Side-chain swaps in an antibody Fv against Q0ATU2

The target, UniProt Q0ATU2: MLDKKARIRTSREYRNVFEKGKRLSGRFLIIYYVENALDNNRFGFITNKKIGMAVIRNRIKRQLRAIVREYQGQVKNKHDIVLVARAGIGKSSFEGMEKDYIAIMKKAGLFARNANKID

The starting Fv: VH: QVQLVQSGAEVKKPGASVKVSCKASGYTFTGYDINWVRQATGQGLEWMGWITPYAGESGYAQKFQGRVTMTRNTSISTAYMELSSLRSEDTAVYYCARDYMSYETDYFDVWGQGTTVTVSS VL: QSVLTQPPSVSAAPGQKVTISCSGSSSNIGDTYVSWYQQLPGTAPKLLIYENNRRPSGIPDRFSGSKSGTSATLGITGLQTGDEADYYCGTWDDEPSAWYVFGGGTKLTVL

Folding the sequences together gives this model.
């Protein structure tokens, strides 16, 4: 689980990322990201009703949180980053989501050049 | 500018199929989903389904399951909706619409001009 | 027979105010966000309001939206003859499975 201060929490915080941030699309994910004024990163996760029923949406959120936690040590600091699940993600594997996340984060330039995976 | 341009009007007989195209320009086609919506004359809007162009995955309204197929060709930024076993009640204007995914929901921010399909016996 | 219920028509004089209601259920409006679409005669629908109460760029602030419980409302003030159109609410529903539902539409006449 991500630490509480690494979570985007309020509607205003999410809105800021969508309105002020950059958007990049992958196969199963979209990310929105913007520089923040903190010393740390914050992550948000969006699964809407078109993904499926609540059980499926909650499973997807848990999988995405696990992926983000795995790679958080490689992410450049001072960013708010929102992951949005695309339609069809329920047919994806954990590995498929993970590969997509890595590809998007590299394309966005959000992995630090010298950072290494913590685990 | 973001734009969706659809193929021209079609006249079909019952039992035939129709395939409507929707060409996107002014944005990265694979970055947004496409939805299809139809409207019979003097009637309301009826959602038919979506396609996610990058993965090629589709989801259909239950009413159309088994008769509709949504596809795309990413090299020409074009989405397609094919409806088979046409009936007179399929006479409608068919729209494609871009699905903008934002905070906790999505909405149809850009619409094609519509394609009239007439099914006459 | 739409899952989202709108009045079939409303009318008012130029300069007046109208509201258009959209009634749904806990599986749609009660659990997610509502959009409104304007369809001028002979044209494609256009996004008017998103996320319950937000306006896209280019939509004047005399158009407003709100949501309470399982109902949503579109408000239009300072009516103009160019506002004559059909208005649709729309939202996602997950009963019985994920699908997008439109209201039945409301025809606005400016008299």
């Amino acid at each position: 689980m991500l630490d509480k201060k690494a979570r985007i929490r309020t509607s205003r915080e999410y809105r800021n990322v969508f309105e002020k941030g950059k958007r990049l699309s992958g196969r199963f994910l979209i990310i929105y990201y913007v520089e923040n004024a903190l010393d740390n990163n914050r992550f948000g996760f969006i699964t809407n009703k078109k993904i499926g029923m609540a059980v499926i949406r909650n499973r997807i959120k848990r999988q995405l949180r696990a992926i983000v936690r795995e790679y958080q040590g490689q992410v450049k600091n001072k960013h708010d980053i929102v992951l949005v699940a695309r339609a069809g993600i329920g047919k994806s594997s954990f590995e498929g989501m993970e590969k997509d996340y890595i590809a998007i984060m590299k394309k966005a330039g959000l992995f630090a050049r010298n950072a290494n995976k913590i685990d | 500018q973001v734009q969706l341009v659809q193929s021209g009007a079609e006249v079909k007989k019952p039992g035939a199929s129709v395939k409507v195209s929707c060409k996107a320009s002014g944005y990265t086609f694979t970055g947004y989903d496409i939805n299809w919506v139809r409207q019979a004359t003097g009637q309301g809007l009826e959602w038919m389904g979506w396609i996610t162009p990058y993965a090629g995955e589709s989801g259909y309204a239950q009413k159309f399951q088994g008769r509709v197929t949504m596809t795309r060709n990413t090299s020409i930024s074009t989405a397609y909706m094919e409806l088979s076993s046409l009936r007179s009640e399929d006479t409608a204007v068919y729209y494609c619409a871009r699905d903008y995914m934002s905070y906790e929901t999505d909405y149809f921010d850009v619409w094609g001009q519509g394609t009239t399909v007439t099914v006459s016996s | 027979q739409s899952v989202l219920t709108q009045p079939p028509s409303v009318s008012a004089a130029p300069g007046q105010k109208v509201t258009i209601s959209c009634s749904g259920s806990s599986s749609n409006i009660g659990d997610t966000y509502v959009s409104w679409y304007q369809q001028l005669p002979g044209t494609a629908p256009k996004l008017l309001i998103y996320e319950n109460n937000r306006r896209p760029s280019g939509i004047p602030d005399r158009f407003s939206g709100s949501k309470s419980g399982t109902s949503a409302t579109l408000g239009i003030t300072g009516l103009q003859t160019g506002d004559e159109a059909d208005y649709y609410c729309g939202t996602w529903d997950d009963e019985p499975s994920a699908w997008y539902v439109f209201g039945g539409g409301t025809k606005l006449t400016v008299l």

The site is rich in positive side chains, including R15, R23, R27, K49, K50, R57, R86 and K91, and has an aromatic patch at Y14 and F18. Target residues carry no prefix, while antibody residues are marked H: (heavy) or L: (light). Numbering is sequential along each chain. Every structure and outcome here is computed, and none is measured. Each design is made from and compared with the current lead, initially the starting Fv.

Problem. H:E104 lies at the fringe of I46 and N48, while L:W92 and L:A98 rest against K50. What do H:E104D, L:W92N and L:A98Y do together?

Solution. Computed binding goes down sharply, and the swaps are dropped. No reliable structure emerges. Removing a broad ring beside K50 while enlarging a small neighbour may spoil the lysine's seat, but no swap can be blamed individually.

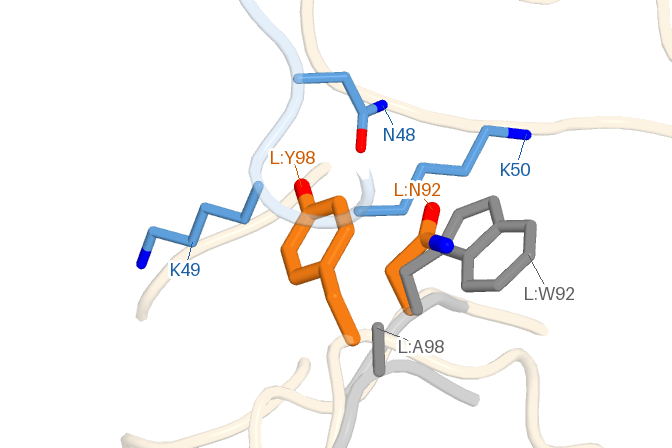
L:A98Y and L:W92N near N48, K49 and K50, with the old binder laid onto the new pose; old side chains are gray, new ones orange and target residues blue. These views use one predicted model apiece and draw its polar contacts as dashes; the description keeps to bonds found in a majority of the models.

Problem. What if H:E104D and L:A98Y come with L:W92F, which replaces the tryptophan against K50 with a smaller aromatic ring?

Solution. This too is a large predicted loss, with no trustworthy pose, and the current lead stays. Keeping a ring is not enough in this company. Tryptophan itself may be needed, or the shared swaps may cause the damage.

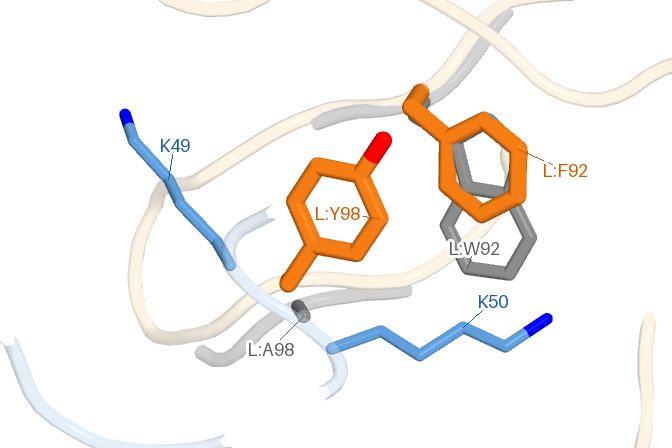
L:A98Y and L:W92F near K49 and K50, with the old binder overlaid on the new pose.

Problem. H:D106 hydrogen-bonds to N48 and forms a salt bridge with K50, while L:S27 grazes K49. How does a design with H:D106G and L:S27Y fare?

Solution. The pair is predicted to be very damaging and is discarded. Its placement is too uncertain to read contacts from. Glycine might loosen CDR-H3, or tyrosine might crowd the space near K49.

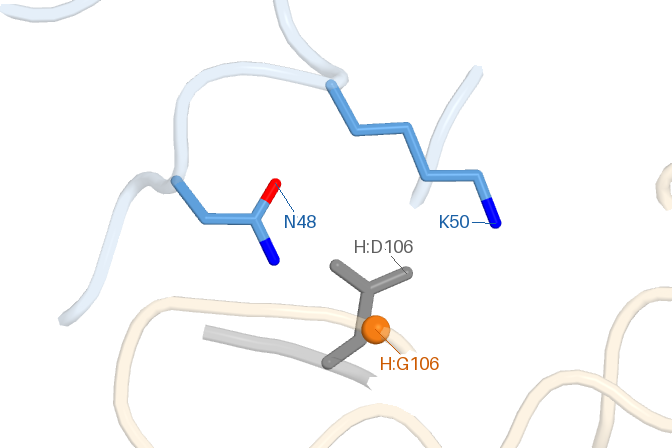
H:D106G beside N48 and K50.

Problem. In CDR-H2, H:T52 just reaches R86 and A87, and H:Y54 lies on G26 and R27. What follows from enlarging both with H:T52F and H:Y54W?

Solution. Predicted affinity falls, so neither is kept. H:F52 presses on R27 and R86, and H:W54 keeps the tyrosine's partners. Nearby, H:E57 gains a salt bridge to R27 but leaves G88, a backbone bond to R86 passes from H:T30 to H:G31, and H:G31 loses its bond to S25. The extra bulk probably nudges the neighbouring residues out of place.

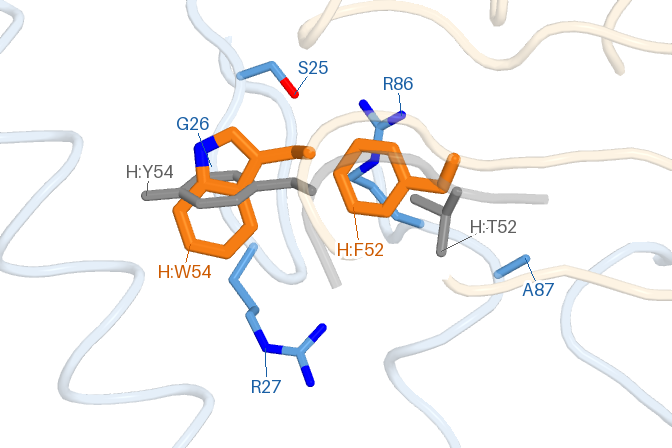
H:Y54W and H:T52F with S25, G26, R27, R86 and A87.

Problem. H:S102 touches F18, and H:D106 engages N48 and K50. What is the effect of H:S102Y with H:D106S?

Solution. The pair is predicted to be advantageous, and this design becomes the current lead. H:Y102 lies against F18 and hydrogen-bonds to E19, while H:S106 only skims N48 and K50. The backbone of L:S27 also gains a bond to K49. Tyrosine plausibly suits a spot where an aromatic ring adjoins an acid, though this design cannot apportion the credit. The salt bridge from H:D106 is evidently dispensable here.

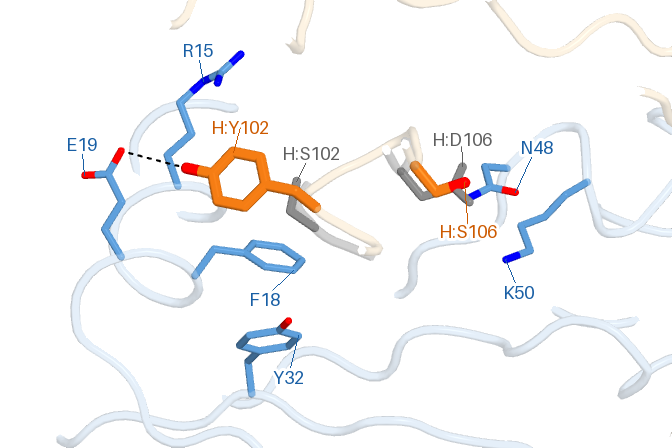
H:S102Y and H:D106S with R15, F18, E19, Y32, N48 and K50.

Problem. H:D33 forms salt bridges with K50 and R86, and H:Y102 contacts F18 and E19. What happens with H:D33Y and the reversal H:Y102S?

Solution. Predicted affinity falls steeply, leaving the current lead in place. No dependable pose is found. Since the starting Fv manages with serine at H:102, suspicion rests mainly on putting a bulky neutral ring where an acid serves two positive charges.

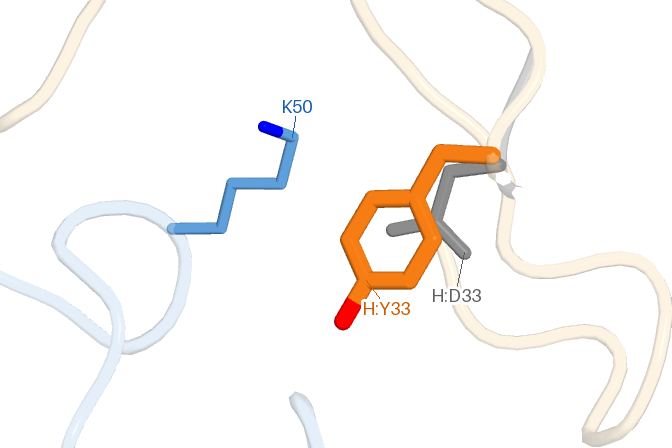
H:D33Y near K50, with the old binder superimposed on the new pose.

Problem. H:M101 lies against K50 and V84, and its backbone hydrogen-bonds to Y32. What does H:M101D do alone?

Solution. It brings a large predicted gain and is carried forward. H:D101 keeps the bond to Y32, touches I30 and V84, and adds a hydrogen bond to N48 and a salt bridge with K50. H:D33 gives up its own bridge to K50. A short acid probably satisfies the lysine and asparagine here in a way that nonpolar methionine cannot.

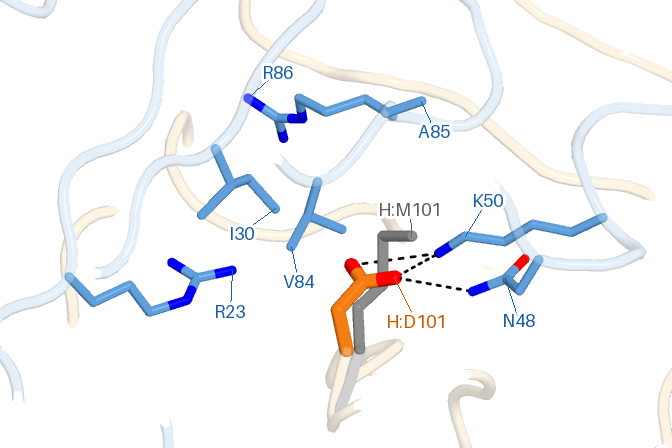
H:M101D among R23, I30, N48, K50, V84 and R86.

Problem. L:Y33 has only glancing contact with R15, as does L:D93 with K49. How do L:Y33Q and L:D93W change things?

Solution. Computed binding goes down slightly, and both are set aside. L:Q33 has no persistent target contact, and L:W93 still only grazes K49. Small gains and losses elsewhere offer no clear explanation, although removing an acid near so basic a surface may cost a little.

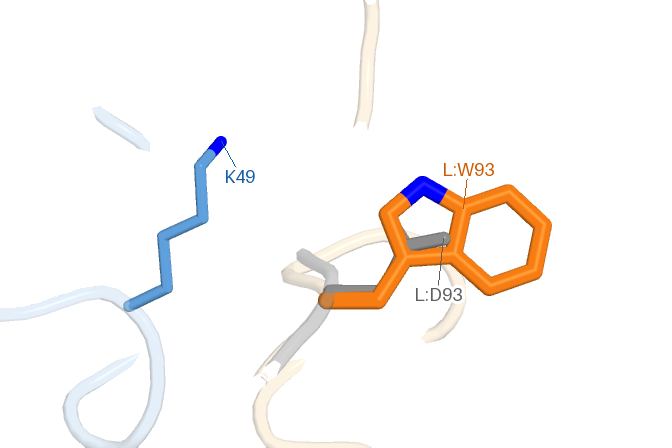
L:D93W beside K49.

Problem. In the current lead, H:T52 rests on R86, and H:E104 brushes I46 and N48. What comes of H:T52R with H:E104Y?

Solution. The combination is predicted to be harmful and is not adopted. H:R52 hydrogen-bonds to the backbones of R27 and A87, and H:Y104 settles against I46. However, the arginine puts its charge close to R86, and H:T30 loses its backbone bond to that residue. Repulsion may outweigh the added contacts, though the tyrosine could share the blame.

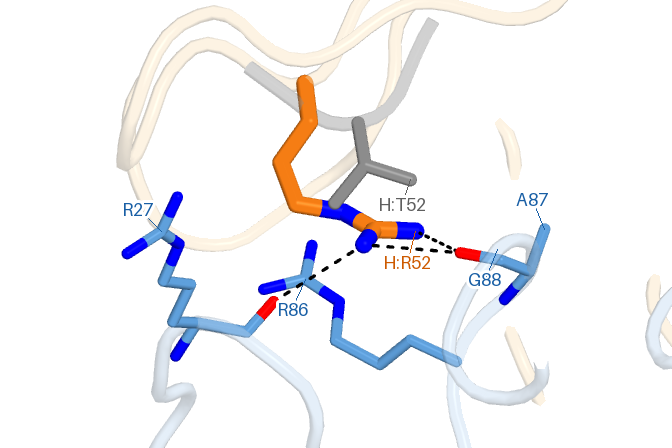
H:T52R with R27, R86, A87 and G88.

Problem. With H:T52 against R86 and L:P96 at the edge of M53, what do H:T52Q and L:P96M achieve?

Solution. They are predicted to be tolerated, with essentially no change, so the current lead stands. H:Q52 bonds to the backbone of R27 and touches R86 and A87, while L:M96 stays peripheral. Lost contacts, including H:W50 with G88 and H:A55 with F28, may offset the additions.

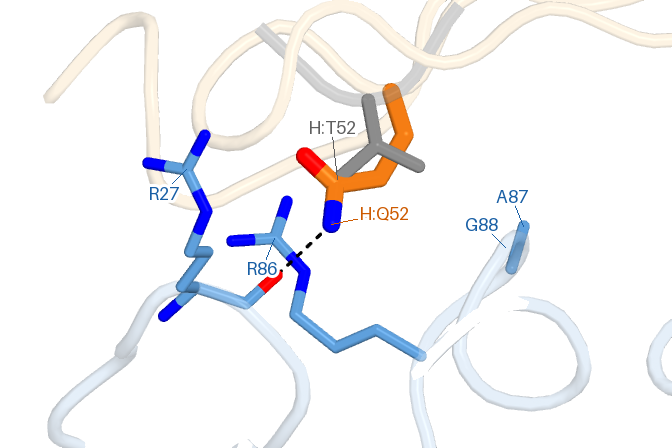
H:T52Q with R27, R86, A87 and G88.

Problem. H:T52 contacts R86, and L:E51 forms a salt bridge with R15. How do H:T52N and L:E51D fare together?

Solution. Computed binding goes up, and both swaps join the current lead. H:N52 stays against R86 and hydrogen-bonds to the backbones of both R27 and A87, while L:D51 preserves the bridge to R15. A compact neutral amide seems to make these bonds without arginine's bulk or repulsion. The shorter acid may contribute too, as neither swap appears alone.

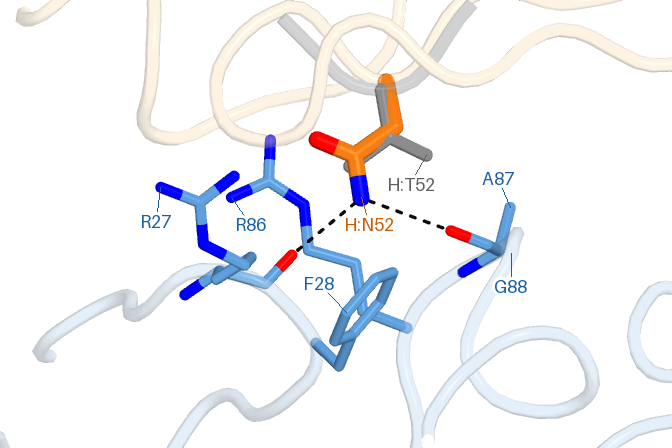
H:T52N with R27, F28, R86, A87 and G88.

Problem. H:Y102 now lies against R15, F18 and E19, and hydrogen-bonds to E19. What does H:Y102Q do?

Solution. The result is a slight predicted loss, so tyrosine stays. H:Q102 keeps only the contact with F18. Tyrosine's broad ring and hydroxyl therefore appear to give a modest advantage along this helix.

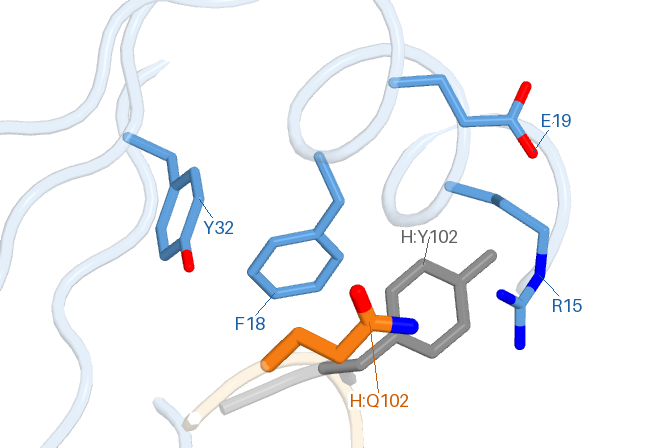
H:Y102Q with R15, F18, E19 and Y32.

Problem. H:Y103 nestles among S11, Y14, R15 and I46. What is the effect of H:Y103L?

Solution. The swap is predicted to be harmless but brings no clear benefit, and it is not retained. H:L103 contacts Y14 and F18. This patch seems to accept either an aromatic or a branched hydrophobic side chain.

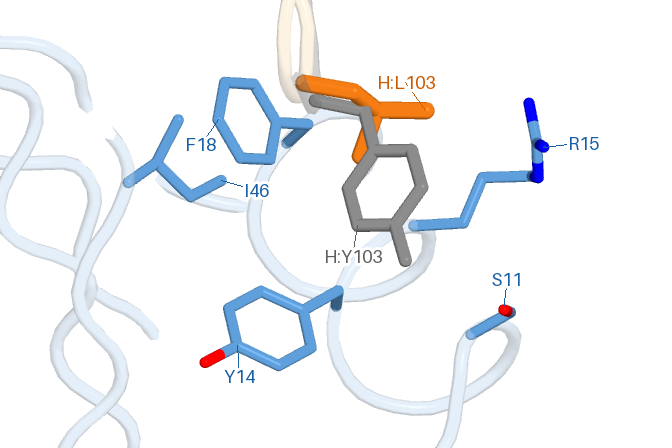
H:Y103L with S11, Y14, R15, F18 and I46.

Problem. H:N52 bonds to the backbones of R27 and A87 and leans on R86. What happens with H:N52W?

Solution. Predicted affinity falls a long way, and asparagine is kept. The complex cannot be modelled with confidence. Tryptophan probably cannot reproduce the paired hydrogen bonds and is too large for the space, in line with the predicted loss for the phenylalanine design.

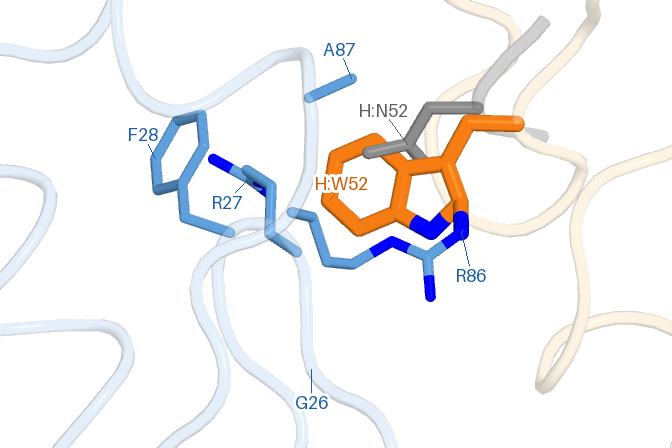
H:N52W with G26, R27, F28, R86 and A87.

The best design overall carries H:T52N, H:M101D, H:S102Y, H:D106S and L:E51D. It shows a large predicted gain over the starting Fv, and its interface is modelled with confidence.

Its sequence: VH: QVQLVQSGAEVKKPGASVKVSCKASGYTFTGYDINWVRQATGQGLEWMGWINPYAGESGYAQKFQGRVTMTRNTSISTAYMELSSLRSEDTAVYYCARDYDYYETSYFDVWGQGTTVTVSS VL: QSVLTQPPSVSAAPGQKVTISCSGSSSNIGDTYVSWYQQLPGTAPKLLIYDNNRRPSGIPDRFSGSKSGTSATLGITGLQTGDEADYYCGTWDDEPSAWYVFGGGTKLTVL

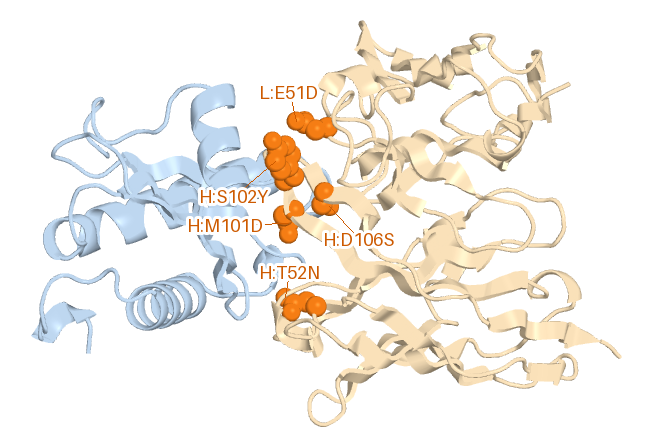
The whole final complex, with the target pale blue, the binder pale orange and side chains that differ from the start as orange spheres.

Against this target, the predictions favor well-placed acids. The clearest case is aspartate at H:101, which joins H:D99 at K50. In the modelled interface, H:D33 also pairs with R86, H:E57 with K91, L:D51 with R15, L:D31 with K49, and L:D94 with K49 and R57. Not every acid is required, since serine serves at H:106.

They also favor a small neutral hydrogen-bonding residue at H:52, with asparagine in the best design, and ring or hydrophobic side chains along the helix bearing Y14 and F18: tyrosine at H:102, and tyrosine or leucine at H:103. They argue against aromatic bulk or positive charge at H:52. With less certainty, because the swaps come in groups, they also warn against tyrosine at H:33, glycine at H:106, and disturbing L:W92 and L:A98 where they meet K50.